Q: The target is the small subunit of nitrite reductase (NADH): MTDLIAEQTMVRVCTVADLEVERGRAALLGDEQVALFLLPDGTVYGVSNLDPYSGANVISRGIVGSRGDAPTVASPLHKQVFDLRTGVCLETQGKADAALRVWPVVVIGDDVHVDVSASATAGERGE

The starting minibinder is: MEVKLLEVVEVDKTKDKKEMLKKMDEELERVSKSKLGIEVFDIDAVLNEDGEYVIFLLYTYLN

A model of the two together, with the target as the first chain:
Amino acid sequence: MTDLIAEQTMVRVCTVADLEVERGRAALLGDEQVALFLLPDGTVYGVSNLDPYSGANVISRGIVGSRGDAPTVASPLHKQVFDLRTGVCLETQGKADAALRVWPVVVIGDDVHVDVSASATAGERGE
Amino acid sequence: MEVKLLEVVEVDKTKDKKEMLKKMDEELERVSKSKLGIEVFDIDAVLNEDGEYVIFLLYTYLN
Repeated sequence: MTDLIAEQTMVRVCTVADLEVERGRAALLGDEQVALFLLPDGTVYGVSNLDPYSGANVISRGIVGSRGDAPTVASPLHKQVFDLRTGVCLETQGKADAALRVWPVVVIGDDVHVDVSASATAGERGE
Repeated sequence: MEVKLLEVVEVDKTKDKKEMLKKMDEELERVSKSKLGIEVFDIDAVLNEDGEYVIFLLYTYLN
């Protein structure tokens, strides 16, 4: 085990050019599938590719939208709407609460980095 | 750690479960016989809100 894991594990994943505006792109980071979303303002969000309602790794194929100030992604299968900043499911479509795991994403120059040590899942612990 | 981009593609959908299973088998056979230079990571089929089995293929390029 290296000391990098404990403090900060920024992993370069791809270039911004590998992403399309408002279209998700999945990346495998070790054992995690992260869906990356580039928004028109240049912000990149990283959320789990796993749709917690369907059990399928398809969030990267979701439909980007907004709810108020929140950028969102709607599941391509079940239409639940998740806040891309927090992973919170804003519209459960009548199902129980669930959330996407989220990772901090930083763009440095032309490169997209993910902080794999800092993921969080809202709502799972009553958040 | 391993880092690579995945392609996630909807390859078909159908309301018929038997057709769904057949289409999944056909897609895996197609990919295994192809010289596309891809490695299949997963294939799955999930019901959507409209009762359709939607088939997704997850893969990466070998090169």

A: All structures and binding changes here are computed predictions, not measurements.

Q: The first step is Val3Tyr, where the binder's first strand rests on target Val11, Val13 and Leu29. Would I regret ordering it?

A: Probably; predicted binding gets worse. Tyrosine cannot be placed with confidence, so its contacts are unknown, but the ring may be too bulky here.

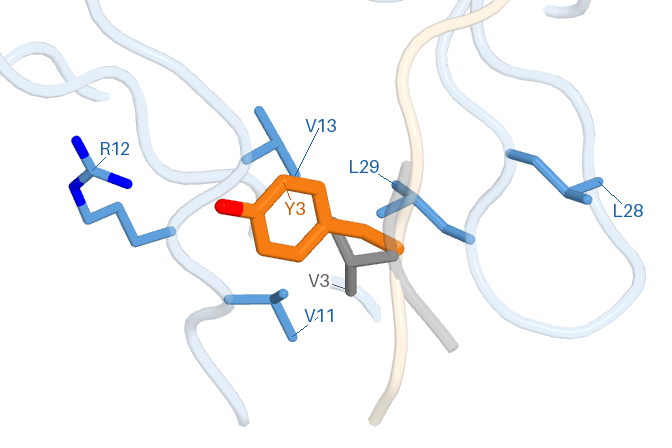
Val3Tyr, with the old side chain gray, the new one orange, and target Val11, Arg12, Val13, Leu28 and Leu29 blue. Each close-up shows one of several predicted models, with close polar atoms joined by dashes; the discussion ignores those that don't recur across predictions.

Q: Binder Leu58, in the fourth strand, only grazes target Gln33, Asn49 and Asn57. Summarise the consequence of Leu58Pro.

A: Reduced binding is predicted, with no reliable pose. Proline lacks a backbone NH and restricts the chain, so it probably disturbs the binder's own sheet.

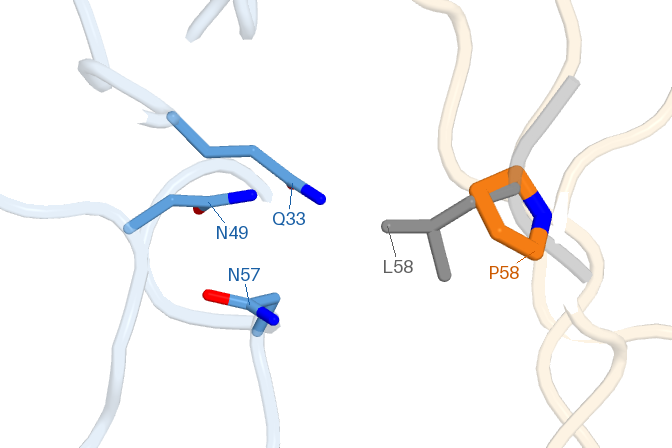
Leu58Pro beside target Gln33, Asn49 and Asn57.

Q: Asp44, in the binder's third strand, brushes target Gly55 and Ala56. Does Asp44Gln compromise recognition?

A: No, predicted recognition improves, and this becomes the incumbent. Glutamine lies against target Ala56 and hydrogen-bonds to the Asn57 backbone. A longer, neutral side chain plausibly suits this target loop better.

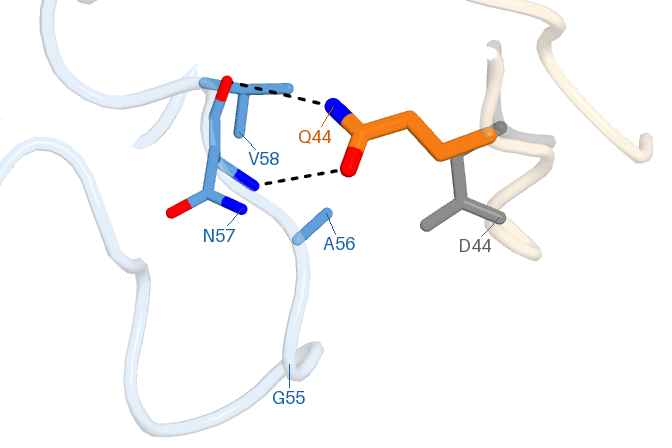
Asp44Gln beside target Gly55, Ala56, Asn57 and Val58.

Q: With that glutamine touching target Ala56 and Asn57, what is expected of Gln44Glu?

A: Binding is likely impaired relative to the incumbent. Glutamate keeps the backbone hydrogen bond and adds another to Asn57, but loses the Ala56 packing. The two side chains are nearly the same shape, so the cost may lie in partly burying a charge.

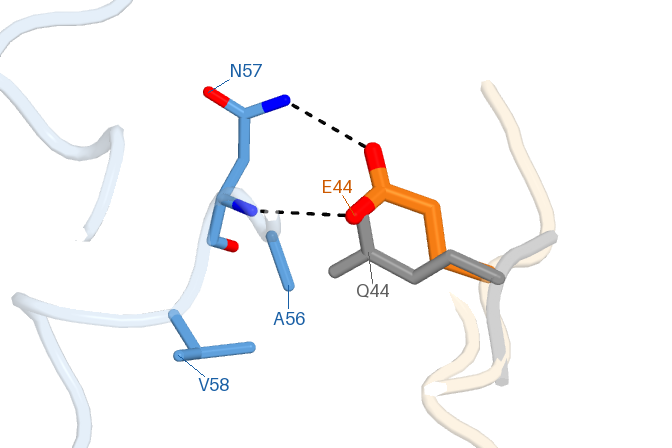
Gln44Glu beside target Ala56, Asn57 and Val58.

Q: Glu49, in a binder loop, leans on target Lys79. Is Glu49His an order I'd regret?

A: Not really; modelled binding is about the same, and the incumbent stays. Histidine exchanges the Lys79 contact for a hydrogen bond to the backbone of target Leu77, perhaps an even trade.

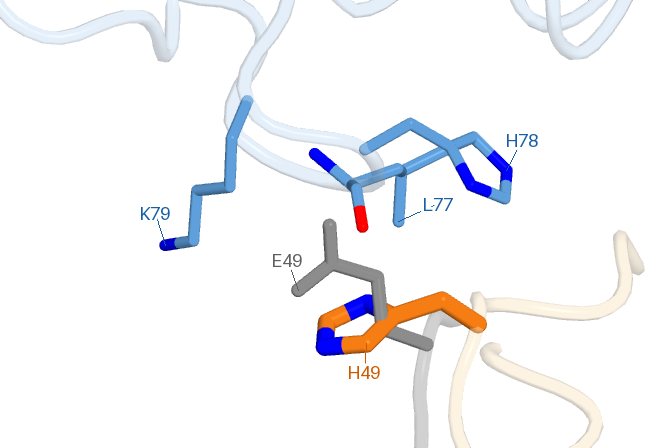
Glu49His beside target Leu77, His78 and Lys79.

Q: Binder Leu58 hardly reaches target Gln33 and Asn57. What does Leu58Phe mean for binding?

A: Essentially unaltered binding is predicted, so leucine stays. The ring settles against target Asn57 and binder Val46 gains target Ser54, while binder Gln44 loses target Ala56. These shifts may cancel.

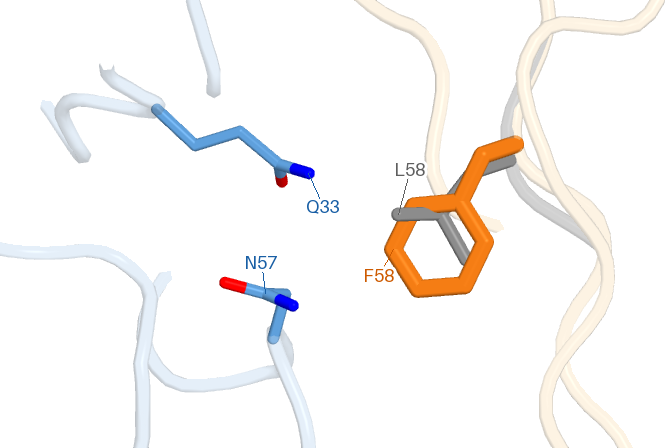
Leu58Phe beside target Gln33 and Asn57.

Q: Binder Leu47, in the third strand, hydrogen-bonds through its backbone to target His78. Does Leu47Arg harm recognition?

A: No, computed recognition is unaffected, and the edit is left behind. Arginine keeps the same bond, which needs no particular side chain.

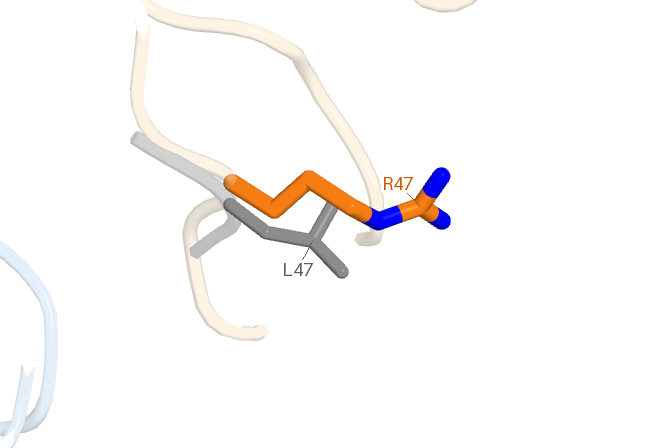
Leu47Arg, with no target residue near enough to draw.

Q: In the incumbent, binder Val3 touches target Val11 and Val13. Report the expected outcome of Val3Met.

A: Likely impaired binding. Methionine keeps both contacts and adds target Leu29, so the contacts don't explain the decline. A long, flexible side chain may support the strand less well than valine does.

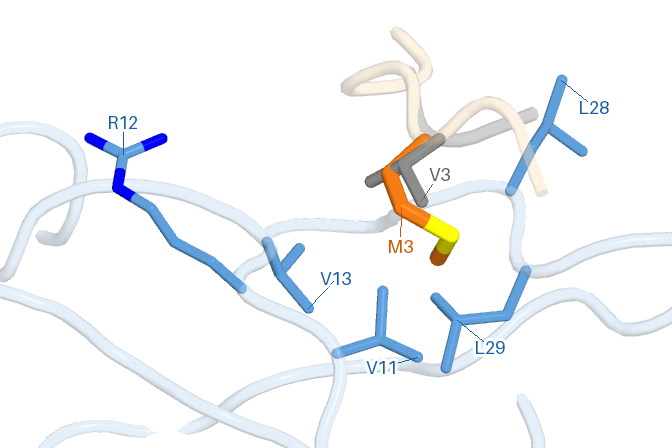
Val3Met beside target Val11, Arg12, Val13, Leu28 and Leu29.

Q: Binder Gln44 still meets target Ala56 and the Asn57 backbone. Would I regret Gln44Tyr?

A: Probably; predicted binding gets far worse. Tyrosine retains both interactions and also presses against Asn57, so no lost contact accounts for it. The rigid ring may be hard to accommodate against this loop.

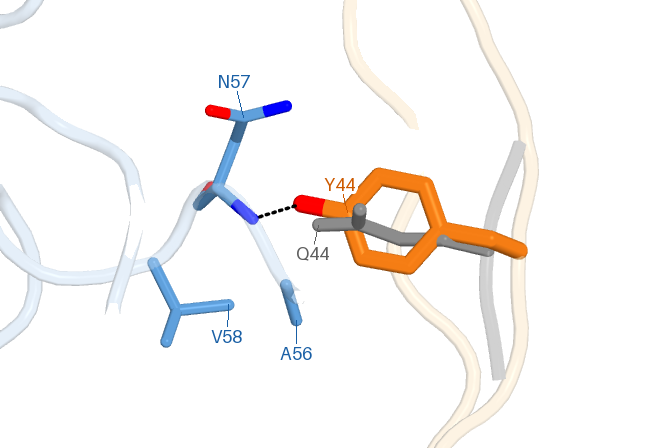
Gln44Tyr beside target Ala56, Asn57 and Val58.

Q: Asp16 sits in a binder loop with no lasting target contact. Sum up Asp16Asn.

A: Unaltered binding is expected, and aspartate stays. Asparagine has no steady partner on the target either, which probably explains the indifference.

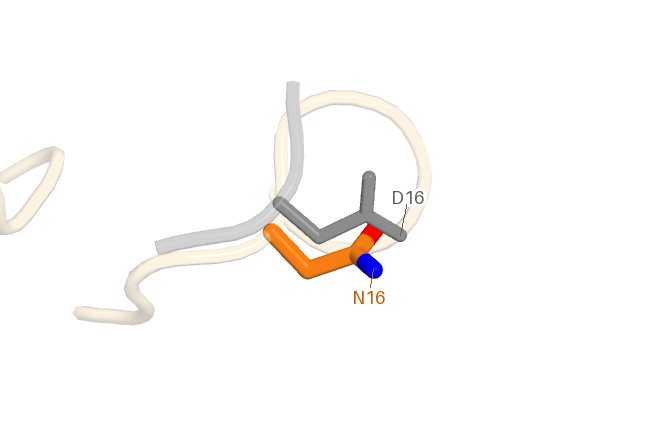
Asp16Asn, with no target residue close enough to show.

Q: Binder loop residue Glu2 pairs backbone to backbone with target Gly30. Does Glu2Asp compromise recognition?

A: No, it is predicted to be much the same, and the incumbent stands. The hydrogen bond persists, as one would expect when only the side chain is shortened.

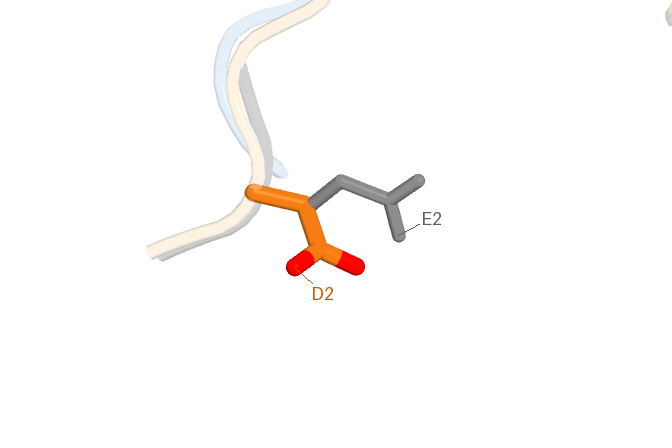
Glu2Asp, with no target residue within drawing range.

Q: How should Val3Thr compare with the incumbent, whose valine rests on target Val11 and Val13?

A: Likely comparable, so valine stays. Threonine replaces that packing with a hydrogen bond to the backbone of target Arg12. Unlike tyrosine and methionine, it shares valine's small, beta-branched shape, which may matter more here than hydrophobicity.

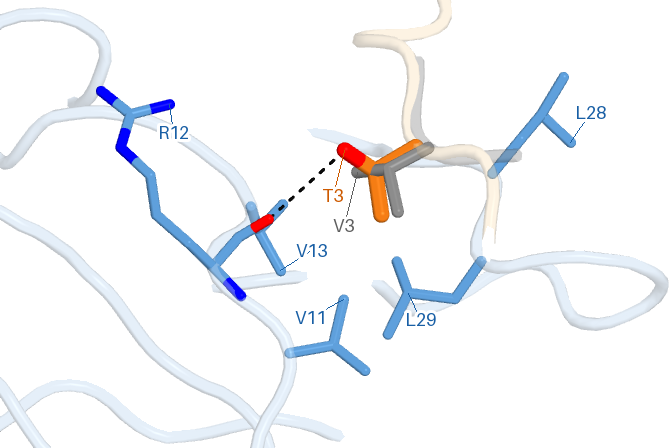
Val3Thr beside target Val11, Arg12, Val13, Leu28 and Leu29.

Q: Val46, in the binder's third strand, sits against target Ala56 and Leu77. Would I be sorry to order Val46Ala?

A: No, it improves predicted binding, making Asp44Gln/Val46Ala the incumbent. Alanine only skims target Ser54, Ala56 and Leu77, and binder Gln44 loses its Ala56 contact. However, binder Asn48 now packs against Leu77, and binder Glu49 pairs with that residue's backbone. Less bulk may let this stretch settle onto the target.

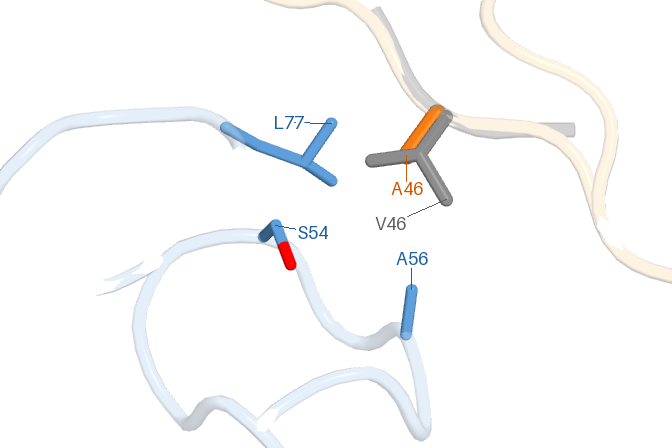
Val46Ala beside target Ser54, Ala56 and Leu77.

Q: Binder loop residue Leu6 shares a backbone hydrogen bond with target Ala26 and nestles against Ala26, Leu28 and Gln33. Summarise the effect of Leu6Glu.

A: Greatly reduced binding is predicted. Glutamate keeps the bond and the Ala26 and Leu28 contacts, but loses Gln33. Holding a charge against those nonpolar side chains is probably costly.

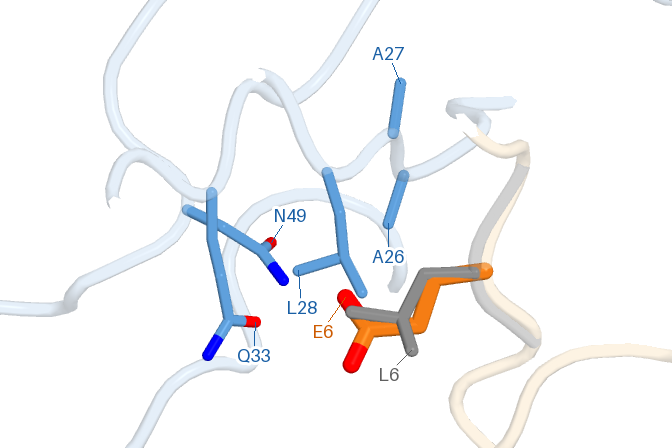
Leu6Glu beside target Ala26, Ala27, Leu28, Gln33 and Asn49.

Q: Binder Glu49 now bonds to the target Leu77 backbone and has both packing and a salt bridge with Lys79. Does Glu49Tyr weaken recognition?

A: No, modelled recognition barely changes, and glutamate stays. Tyrosine keeps only the backbone bond, suggesting that the salt bridge adds little.

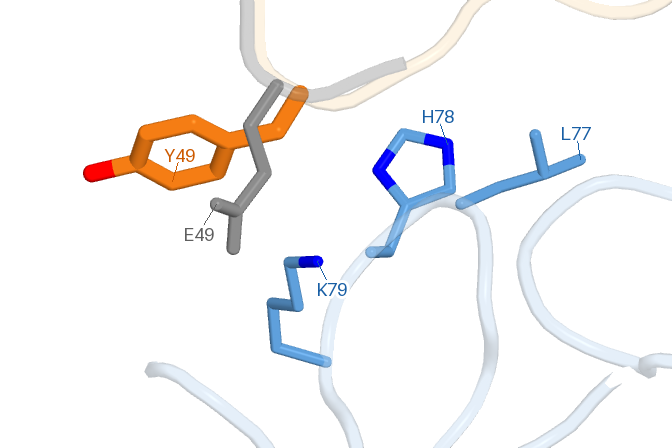
Glu49Tyr beside target Leu77, His78 and Lys79.

Q: What is expected of Leu6Val, where the binder's leucine touches target Ala26, Leu28 and Gln33?

A: Binding is likely impaired relative to the incumbent. Valine keeps the backbone bond and touches target Ala26, Ala27 and Leu28, but misses Gln33. It is nonpolar like leucine, yet apparently too short to fill the site.

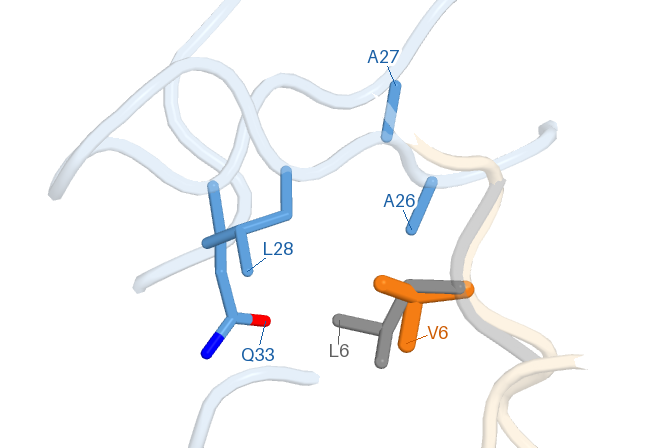
Leu6Val beside target Ala26, Ala27, Leu28 and Gln33.

Q: With binder Ala46 in place, Gln44 only bonds to the target Asn57 backbone. Would I regret Gln44Glu on this background?

A: Probably; predicted binding worsens again. Glutamate keeps that bond and adds packing and another hydrogen bond with Asn57. These may not repay the cost of stripping water from its charge.

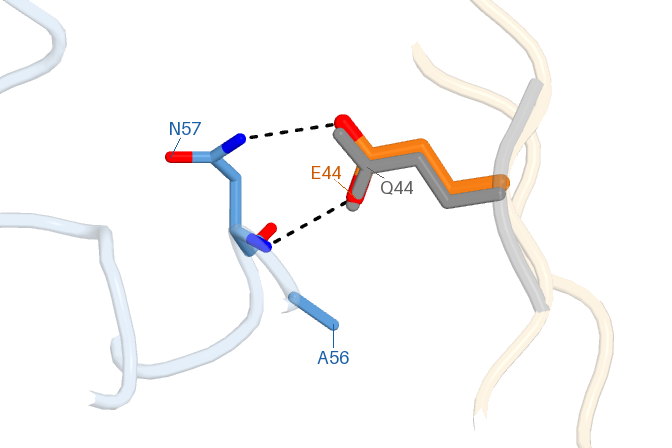
Gln44Glu beside target Ala56 and Asn57.

Q: Leu5, in the binder's first strand, contacts target Cys14, Asp18 and Arg25. What is the consequence of Leu5His?

A: Roughly unaltered binding is computed, so leucine stays. Histidine touches only Arg25, and binder Glu7 loses its salt bridge to that arginine. The contacts don't explain why these losses are tolerated.

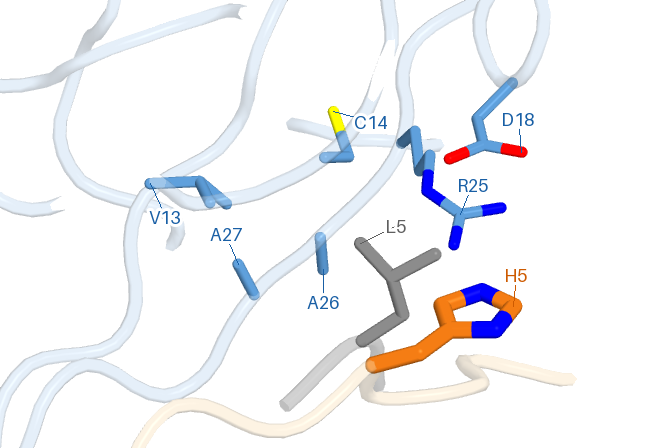
Leu5His beside target Val13, Cys14, Asp18, Arg25, Ala26 and Ala27.

Q: Does Glu49Asp compromise recognition, given the binder glutamate's links to target Leu77 and Lys79?

A: No, predicted recognition is about the same, and the incumbent remains. Aspartate keeps the Leu77 backbone bond and swaps Lys79 for packing and a hydrogen bond with target His78, which may compensate.

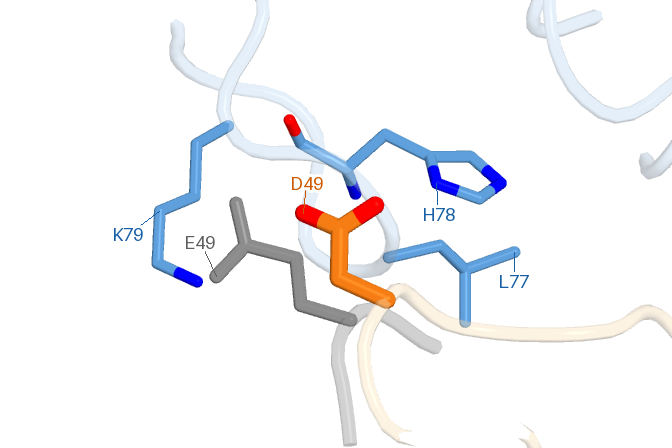
Glu49Asp beside target Leu77, His78 and Lys79.

Q: Which design ranks best overall?

A: Asp44Gln/Val46Ala, which has a confidently modelled interface and is predicted to bind far better than the start. Its sequence is: MEVKLLEVVEVDKTKDKKEMLKKMDEELERVSKSKLGIEVFDIQAALNEDGEYVIFLLYTYLN

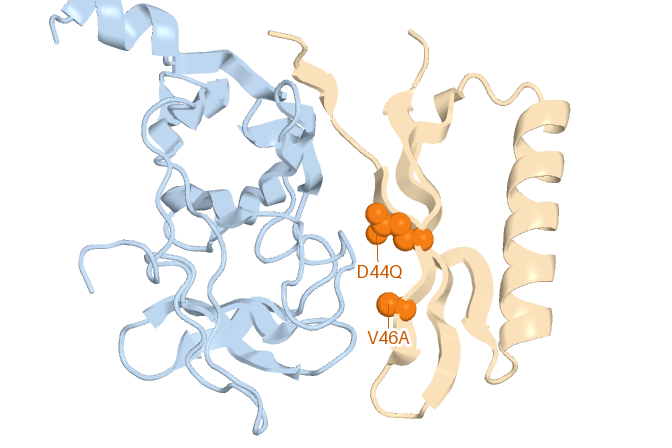
The final complex, with the target pale blue, the binder pale orange, and the Asp44Gln/Val46Ala side chains as orange spheres.

Q: What does this target want from a binder?

A: The predictions favor backbone pairing of binder residues 2, 4 and 6 with target Gly30, Leu28 and Ala26. Along that stretch, they prefer a small, beta-branched side chain at 3, either valine or threonine, and leucine's nonpolar reach at 6. Against the target loops around Asn57 and Leu77, they favor slim, neutral glutamine at binder position 44 and alanine over valine at 46. Binder Phe41, Val54 and Phe56 add nonpolar packing, though no edit tests them.

Binder positions 2, 5, 16, 47 and 49 tolerate the replacements tried, and 58 accepts phenylalanine. The predictions argue against long or bulky side chains at 3, acidic or shorter ones at 6, acids or tyrosine at 44, and proline in the strand at 58. Added contacts alone are a poor guide, since size and charge appear to matter more.